User: The target is a phage protein, and the starting design is a 75-residue minibinder. How does it sit?

Target: MNIMQFKSLLKSMYEETKQNDPIVANVYIEIGWAVNRLLDNNELSPFDDYDRVEEKIMNEINWKKTHIKEC

Starting binder: SARETARLRLAISKAGVAILVKRYPGDPEAMRIIRRAVREVRAELAAEGLSEEEADLQFWRRLLFAIVRGLLRMQ

Backbone model:
């Protein structure tokens, strides 16, 4: 699944939540901004496979700083 | 594929949790809410008898919503 499909899924998740869970929906918007920054900087292509670029996207969001799963 | 879609939903939910945790740096009440949400979601999933893979997928999605609900009550 490529980055274009990832953004499409992210938009779908936003639409599912925008009425009843607007804070969750806004979180999906923030993920989209991180991906768009990488696209704008030519650090991603819409045709990149998500699995090849997952770490880059998570680093843009600063995922490494959370340890919630282990609490 | 359905499996790839589920994996991407998992990744999106993990990213969402990271955003929320980062939004409240140094806030001990927010951290208590997040830690309580983790415990509650784990207990909930343990009762359902899901496979490890299914439980991991559901954990991050449910955690995202649980954190948001807890933070809204804080206000």
């Amino acid at each position: 699944m490529n980055i274009m499909q990832f953004k499409s899924l992210l938009k779908s998740m936003y639409e599912e939540t925008k009425q009843n869970d607007p804070i969750v929906a806004n979180v999906y918007i923030e993920i989209g901004w991180a991906v768009n920054r990488l696209l704008d900087n030519n650090e991603l292509s819409p045709f990149d496979d998500y699995d090849r670029v997952e770490e880059k996207i998570m680093n843009e969001i600063n995922w490494k700083k959370t340890h919630i799963k282990e609490c | 594929s359905a499996r790839e879609t589920a994996r991407l939903r998992l990744a999106i939910s993990k990213a969402g949790v990271a955003i929320l945790v980062k939004r409240y740096p140094g806030d001990p009440e927010a951290m208590r809410i997040i830690r309580r949400a983790v415990r509650e979601v784990r207990a909930e999933l343990a009762a359902e008898g899901l496979s490890e893979e299914e439980a991991d997928l559901q954990f991050w999605r449910r955690l995202l919503f649980a954190i948001v609900r807890g933070l809204l009550r804080m206000q």

Reply: All structures and binding effects here are computed, not measured. Binder helix 1 supplies most of the interface, laying L8, I12 and A15 along a hydrophobic patch that includes target F6, L9, M13 and I31. Binder R7, R9 and R23 form salt bridges with target D51, E16 and E30, while helix 3 covers target I23 and V24.

User: Does K14R leave binding better or worse than the baseline, the best design so far?

Reply: Neither; predicted binding looks about equal. This helix 1 residue trades packing on target W63 for a salt bridge with target E54, perhaps an even exchange. The baseline stays.

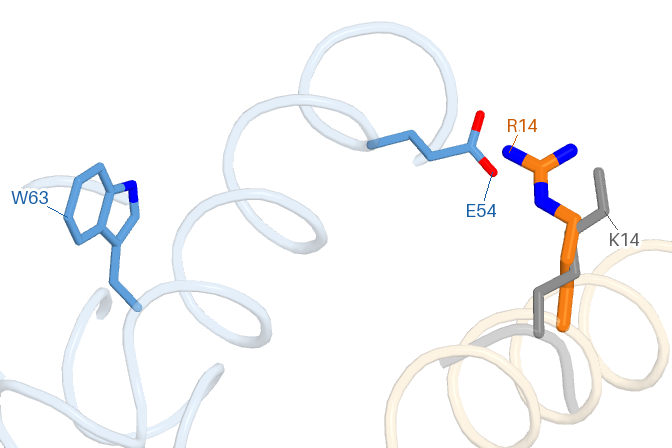
K14R, with the old side chain gray, the new one orange, and target E54 and W63 blue. The close-ups each come from a single predicted structure, whose polar contacts are dashed; the text follows the consensus of the predictions, so the two can differ.

User: Could T5V with A15V cost the binder some grip?

Reply: Yes, the predicted grip loosens. In helix 1, position 5 moves from target L9 to M1, while position 15 keeps target I31 and M58. The binder shifts and its A18 leaves target W63, but neither substitution can be blamed alone.

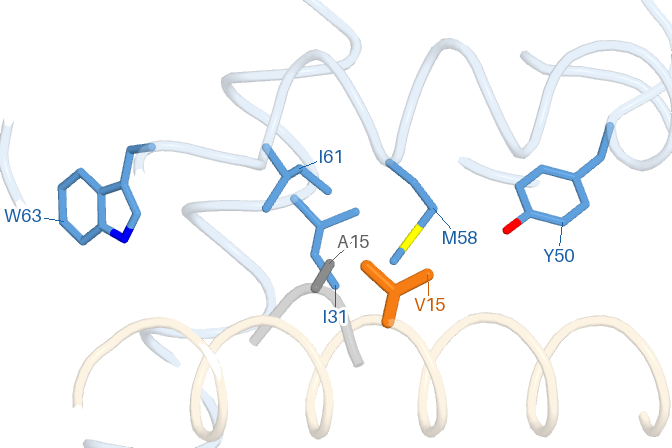
A15V with target I31, Y50, M58, I61 and W63.

User: Is binding lost with D56P and F59I?

Reply: Yes, modelled binding declines. Neither helix 3 position holds a target contact, before or after, yet binder A18 and F65 lose target W63 and T17. Proline may disturb the helix, though this step doesn't isolate it.

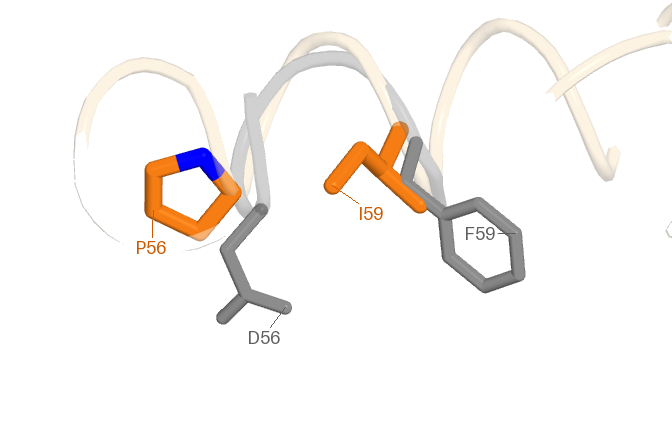
D56P and F59I, with the old binder laid onto the new pose and no target residue close enough to draw.

User: What's the likely effect of R7K with V17W?

Reply: Likely a large loss in predicted binding. In the baseline's helix 1, R7 pairs with target D51 and V17 has no lasting contact. The variant cannot be placed reliably, so the cause stays open.

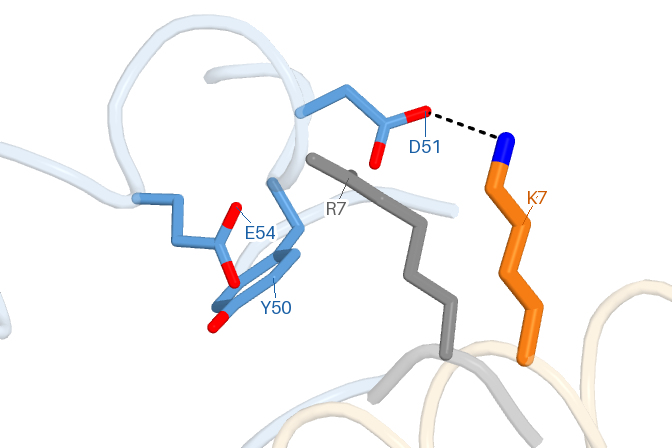
R7K with target Y50, D51 and E54.

User: Does S13Y improve binding?

Reply: Yes, the predicted gain is large. The helix 1 serine has no stable partner, whereas tyrosine rests on target M13. An aromatic ring suits methionine's flexible, nonpolar side chain, which plausibly outweighs binder L64 and F65 losing target V24 and T17. S13Y joins the baseline.

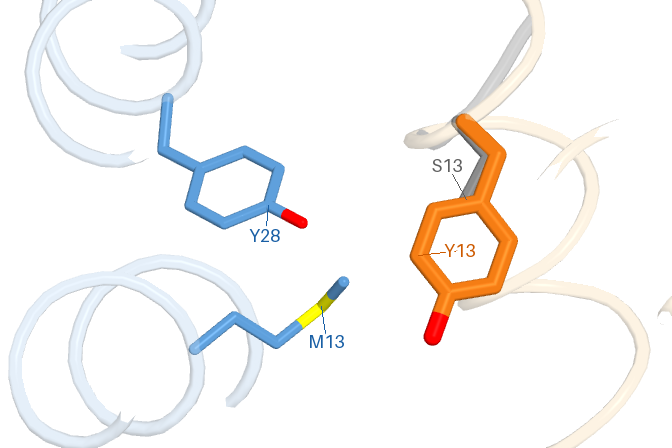
S13Y with target M13 and Y28.

User: Should I12Q with A18V be considered a downgrade?

Reply: Yes, a severe predicted downgrade, with no dependable binding position. In the baseline's helix 1, I12 nestles among target F6, L9, L10, M13 and Y28, and A18 meets target W63. Burying a polar amide at position 12 is probably costly, though valine may contribute.

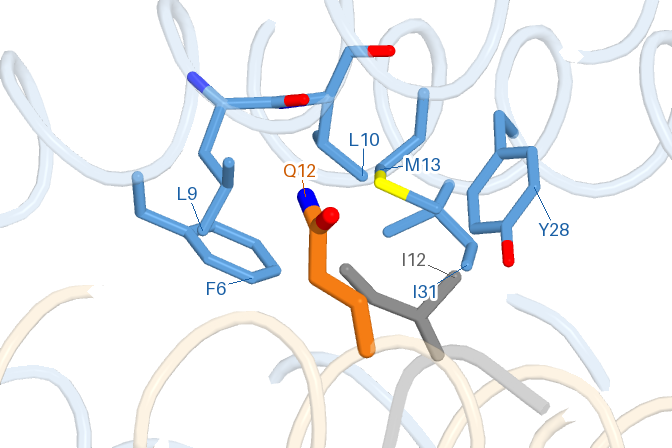
I12Q with target F6, L9, L10, M13, Y28 and I31.

User: Tell me whether R7Q leaves binding better or worse.

Reply: Far worse, in the prediction, and the binder's placement becomes uncertain. Glutamine lacks the charge that pairs binder R7 with target D51, but that need not be the cause.

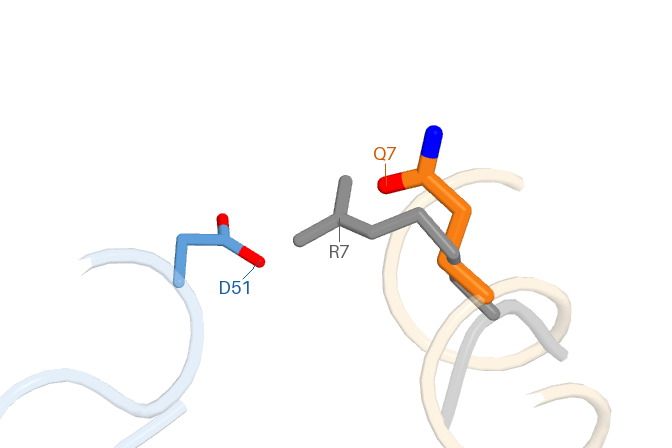
R7Q laid onto the earlier design's pose, with target D51.

User: Could V68A cost some grip?

Reply: No, the modelled grip tightens. The smaller helix 3 residue keeps target I23 and releases V24, while binder I19, L20 and L64 gain target V27, I23 and V24, respectively. Less bulk may let the neighbours settle closer. V68A is carried forward.

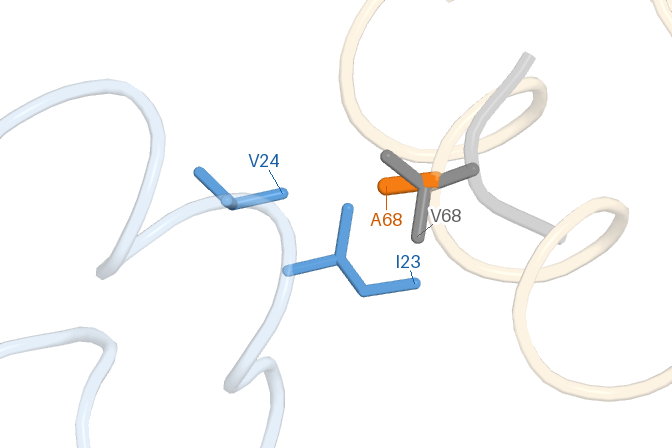
V68A with target I23 and V24.

User: Is binding lost with K22R?

Reply: No, it's predicted to be preserved. The helix 1 lysine only grazes target I61 and N62, and arginine grazes just N62, so little seems at stake. Binder A18 loses target W63, and the baseline keeps lysine.

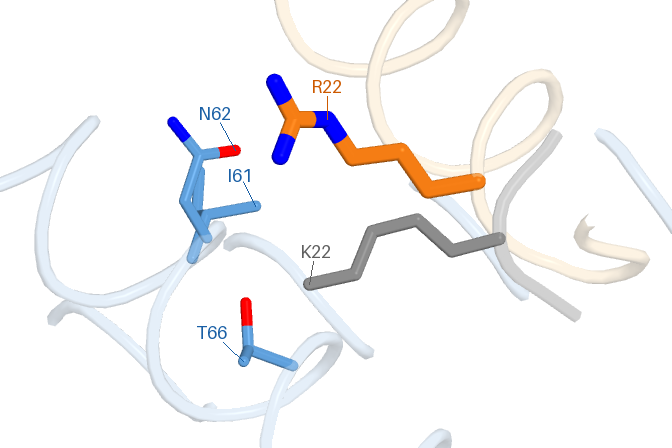
K22R with target I61, N62 and T66.

User: What's the likely effect of R7P?

Reply: No real change is expected, so the baseline stands. The bridge to target D51 goes, as do contacts from binder E4, R9 and A18 to target M1, E16 and W63. That bridge thus looks dispensable on this baseline, and the contacts don't explain why proline is tolerated when glutamine fares so badly.

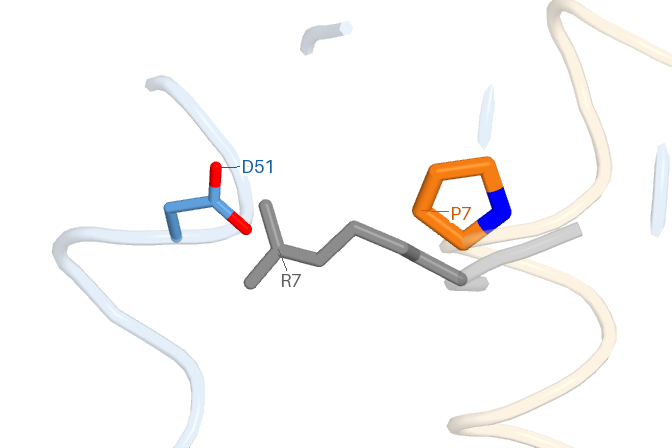
R7P with target D51.

User: Does F65K improve binding?

Reply: No, it's computed as roughly neutral and isn't kept. The helix 3 phenylalanine lies against target T17, D21 and V24, while lysine merely brushes the latter two. Binder A18 loses target W63, but a new hydrogen bond from binder E4 to the backbone of target M1 may compensate.

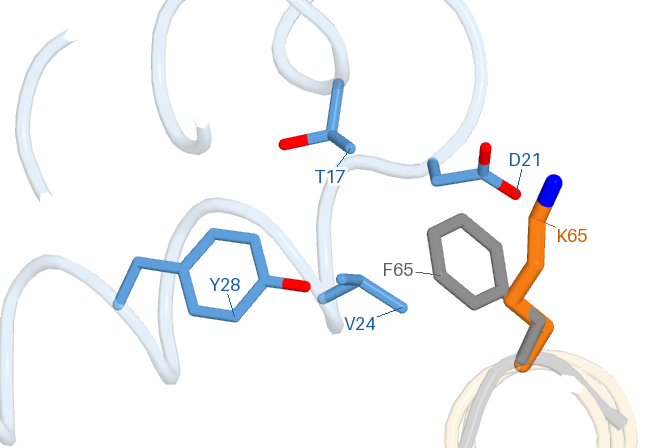
F65K with target T17, D21, V24 and Y28.

User: Is L8M with A11L a downgrade from the baseline?

Reply: No, a predicted upgrade. In helix 1, M8 keeps leucine's partners and adds target Q5, while position 11 exchanges target Y50 for F6, V53 and E54. Binder E4 and R7 now meet target Y50, and binder K14 bridges to target E54, although binder E4, R9 and I19 lose target M1, E16 and I31. The longer side chains may fill this patch better. Both enter the baseline, with their separate shares unknown.

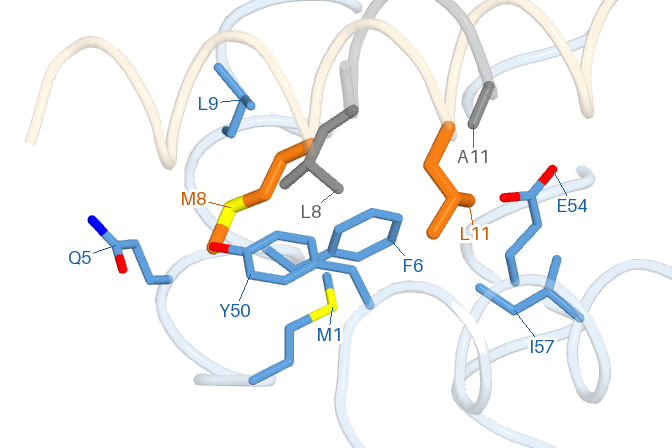
L8M and A11L with target M1, Q5, F6, L9, Y50, E54 and I57.

User: Do M8E and A68V leave binding better or worse?

Reply: Far worse, as modelled, with no trustworthy pose. Glutamate brings charge to where binder M8 meets target F6, L9 and Y50, which is probably unfavorable, and A68V reverses an earlier gain. This step can't separate the effects.

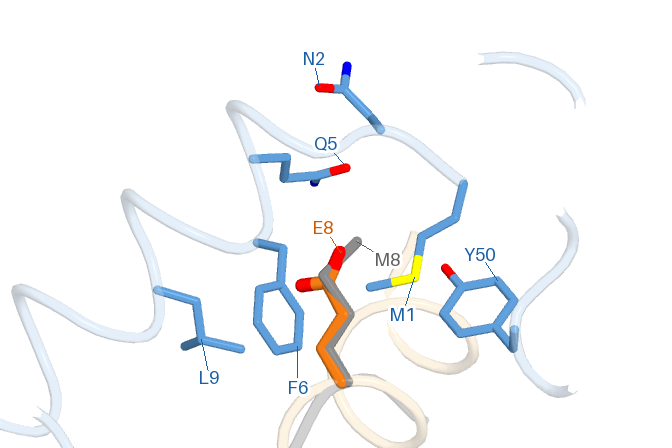
M8E laid onto the earlier design's pose, with target M1, N2, Q5, F6, L9 and Y50.

User: Could Q75L cost some grip?

Reply: No, the expected grip stays as before, and so does the baseline. The glutamine at the binder's tail only skims target I23, and leucine finds no steady partner.

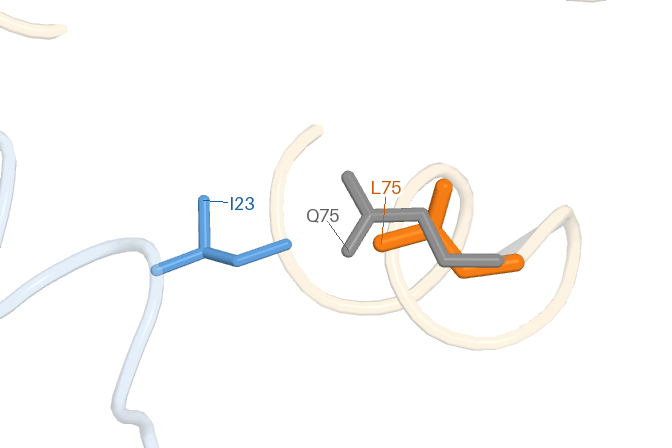
Q75L with target I23.

User: Is binding lost with I12W?

Reply: Yes, predicted binding declines sharply. Tryptophan retains target F6, L10 and M13 but loses L9 and Y28. The binder shifts, and its E4 and L11 leave target Y50 and V53. The ring seems too bulky for a site that isoleucine fits.

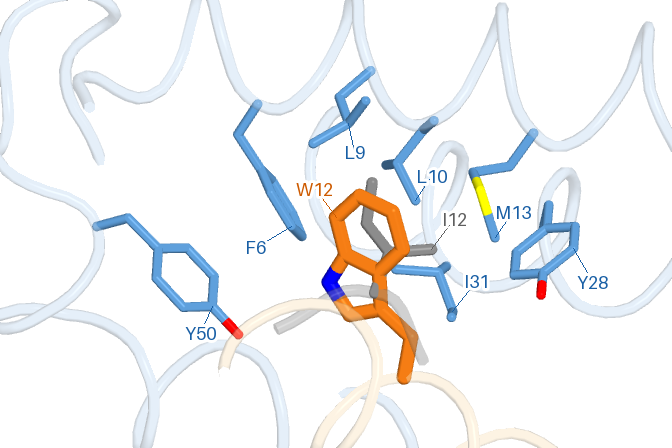
I12W with target F6, L9, L10, M13, Y28, I31 and Y50.

User: What's the likely effect of R23Y with L64P?

Reply: A large loss in binding is expected. Position 23 in helix 1 gives up a hydrogen bond to target N26 and a salt bridge to E30, leaning instead on target K64 and K65. Binder position 64 loses target Y28 and scarcely reaches V24, and the pose moves. Lost polar pairing, a proline in helix 3, or both could be responsible.

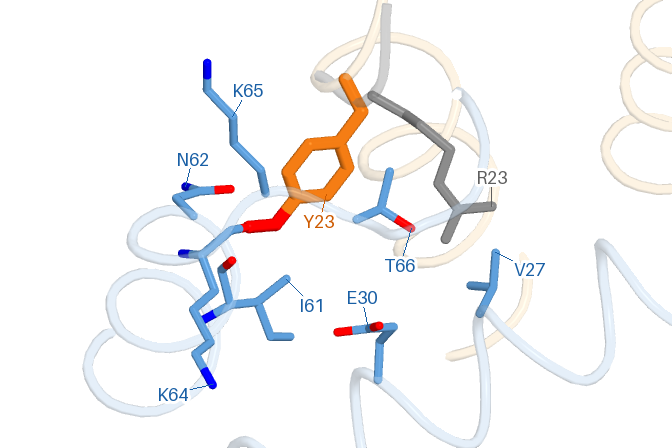
R23Y with target V27, E30, I61, N62, K64, K65 and T66.

User: Does A15M with R69S improve binding?

Reply: No, it makes predicted binding worse. Methionine in helix 1 adds target F6, E54 and I57 to alanine's partners, but binder L11 loses target V53 and binder K14 loses its salt bridge. Serine in helix 3 drops arginine's bridge to target D21. Crowding or lost charge pairing may outweigh the added packing, even though binder R9 and I19 regain target E16 and I31.

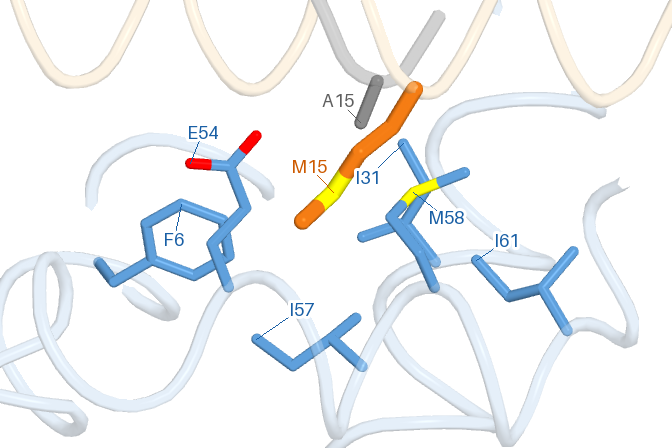
A15M with target F6, I31, E54, I57, M58 and I61.

User: Which design ranks best overall?

Reply: The one carrying L8M, A11L, S13Y and V68A, which has a confidently modelled interface and is predicted to bind far better than the start.

Final binder: SARETARMRLLIYKAGVAILVKRYPGDPEAMRIIRRAVREVRAELAAEGLSEEEADLQFWRRLLFAIARGLLRMQ

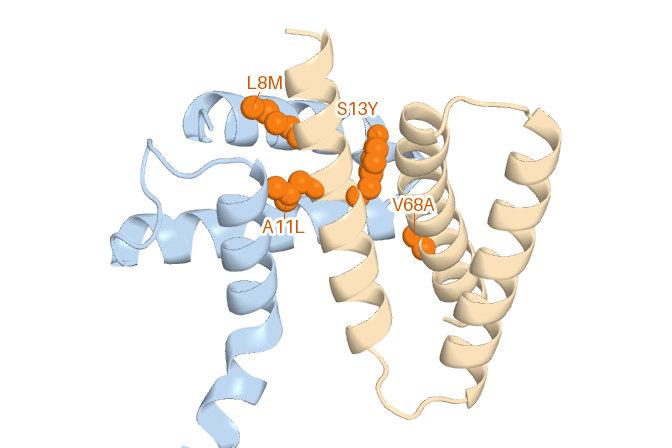
The final complex, with the target pale blue, the binder pale orange, and side chains that differ from the start as orange spheres.

User: What does this target want from a binder?

Reply: The predictions favor a closely fitted hydrophobic face on helix 1. That means M8 and L11 together around target F6, a medium-sized isoleucine at binder position 12, and an aromatic Y13 against target M13. On helix 3, they prefer alanine to valine at position 68, beside target I23. Binder K14, R23 and R69 supply positive charges for target E54, E30 and D21, though no step isolates the value of those bridges. Binder positions 14, 22, 65 and 75 tolerate the substitutions tried, while position 7 gives mixed results.

The clearest thing to avoid is a bulky ring at binder position 12. Paired substitutions argue more tentatively against polarity there, negative charge at 8, anything larger than alanine at 15, and proline in helix 3.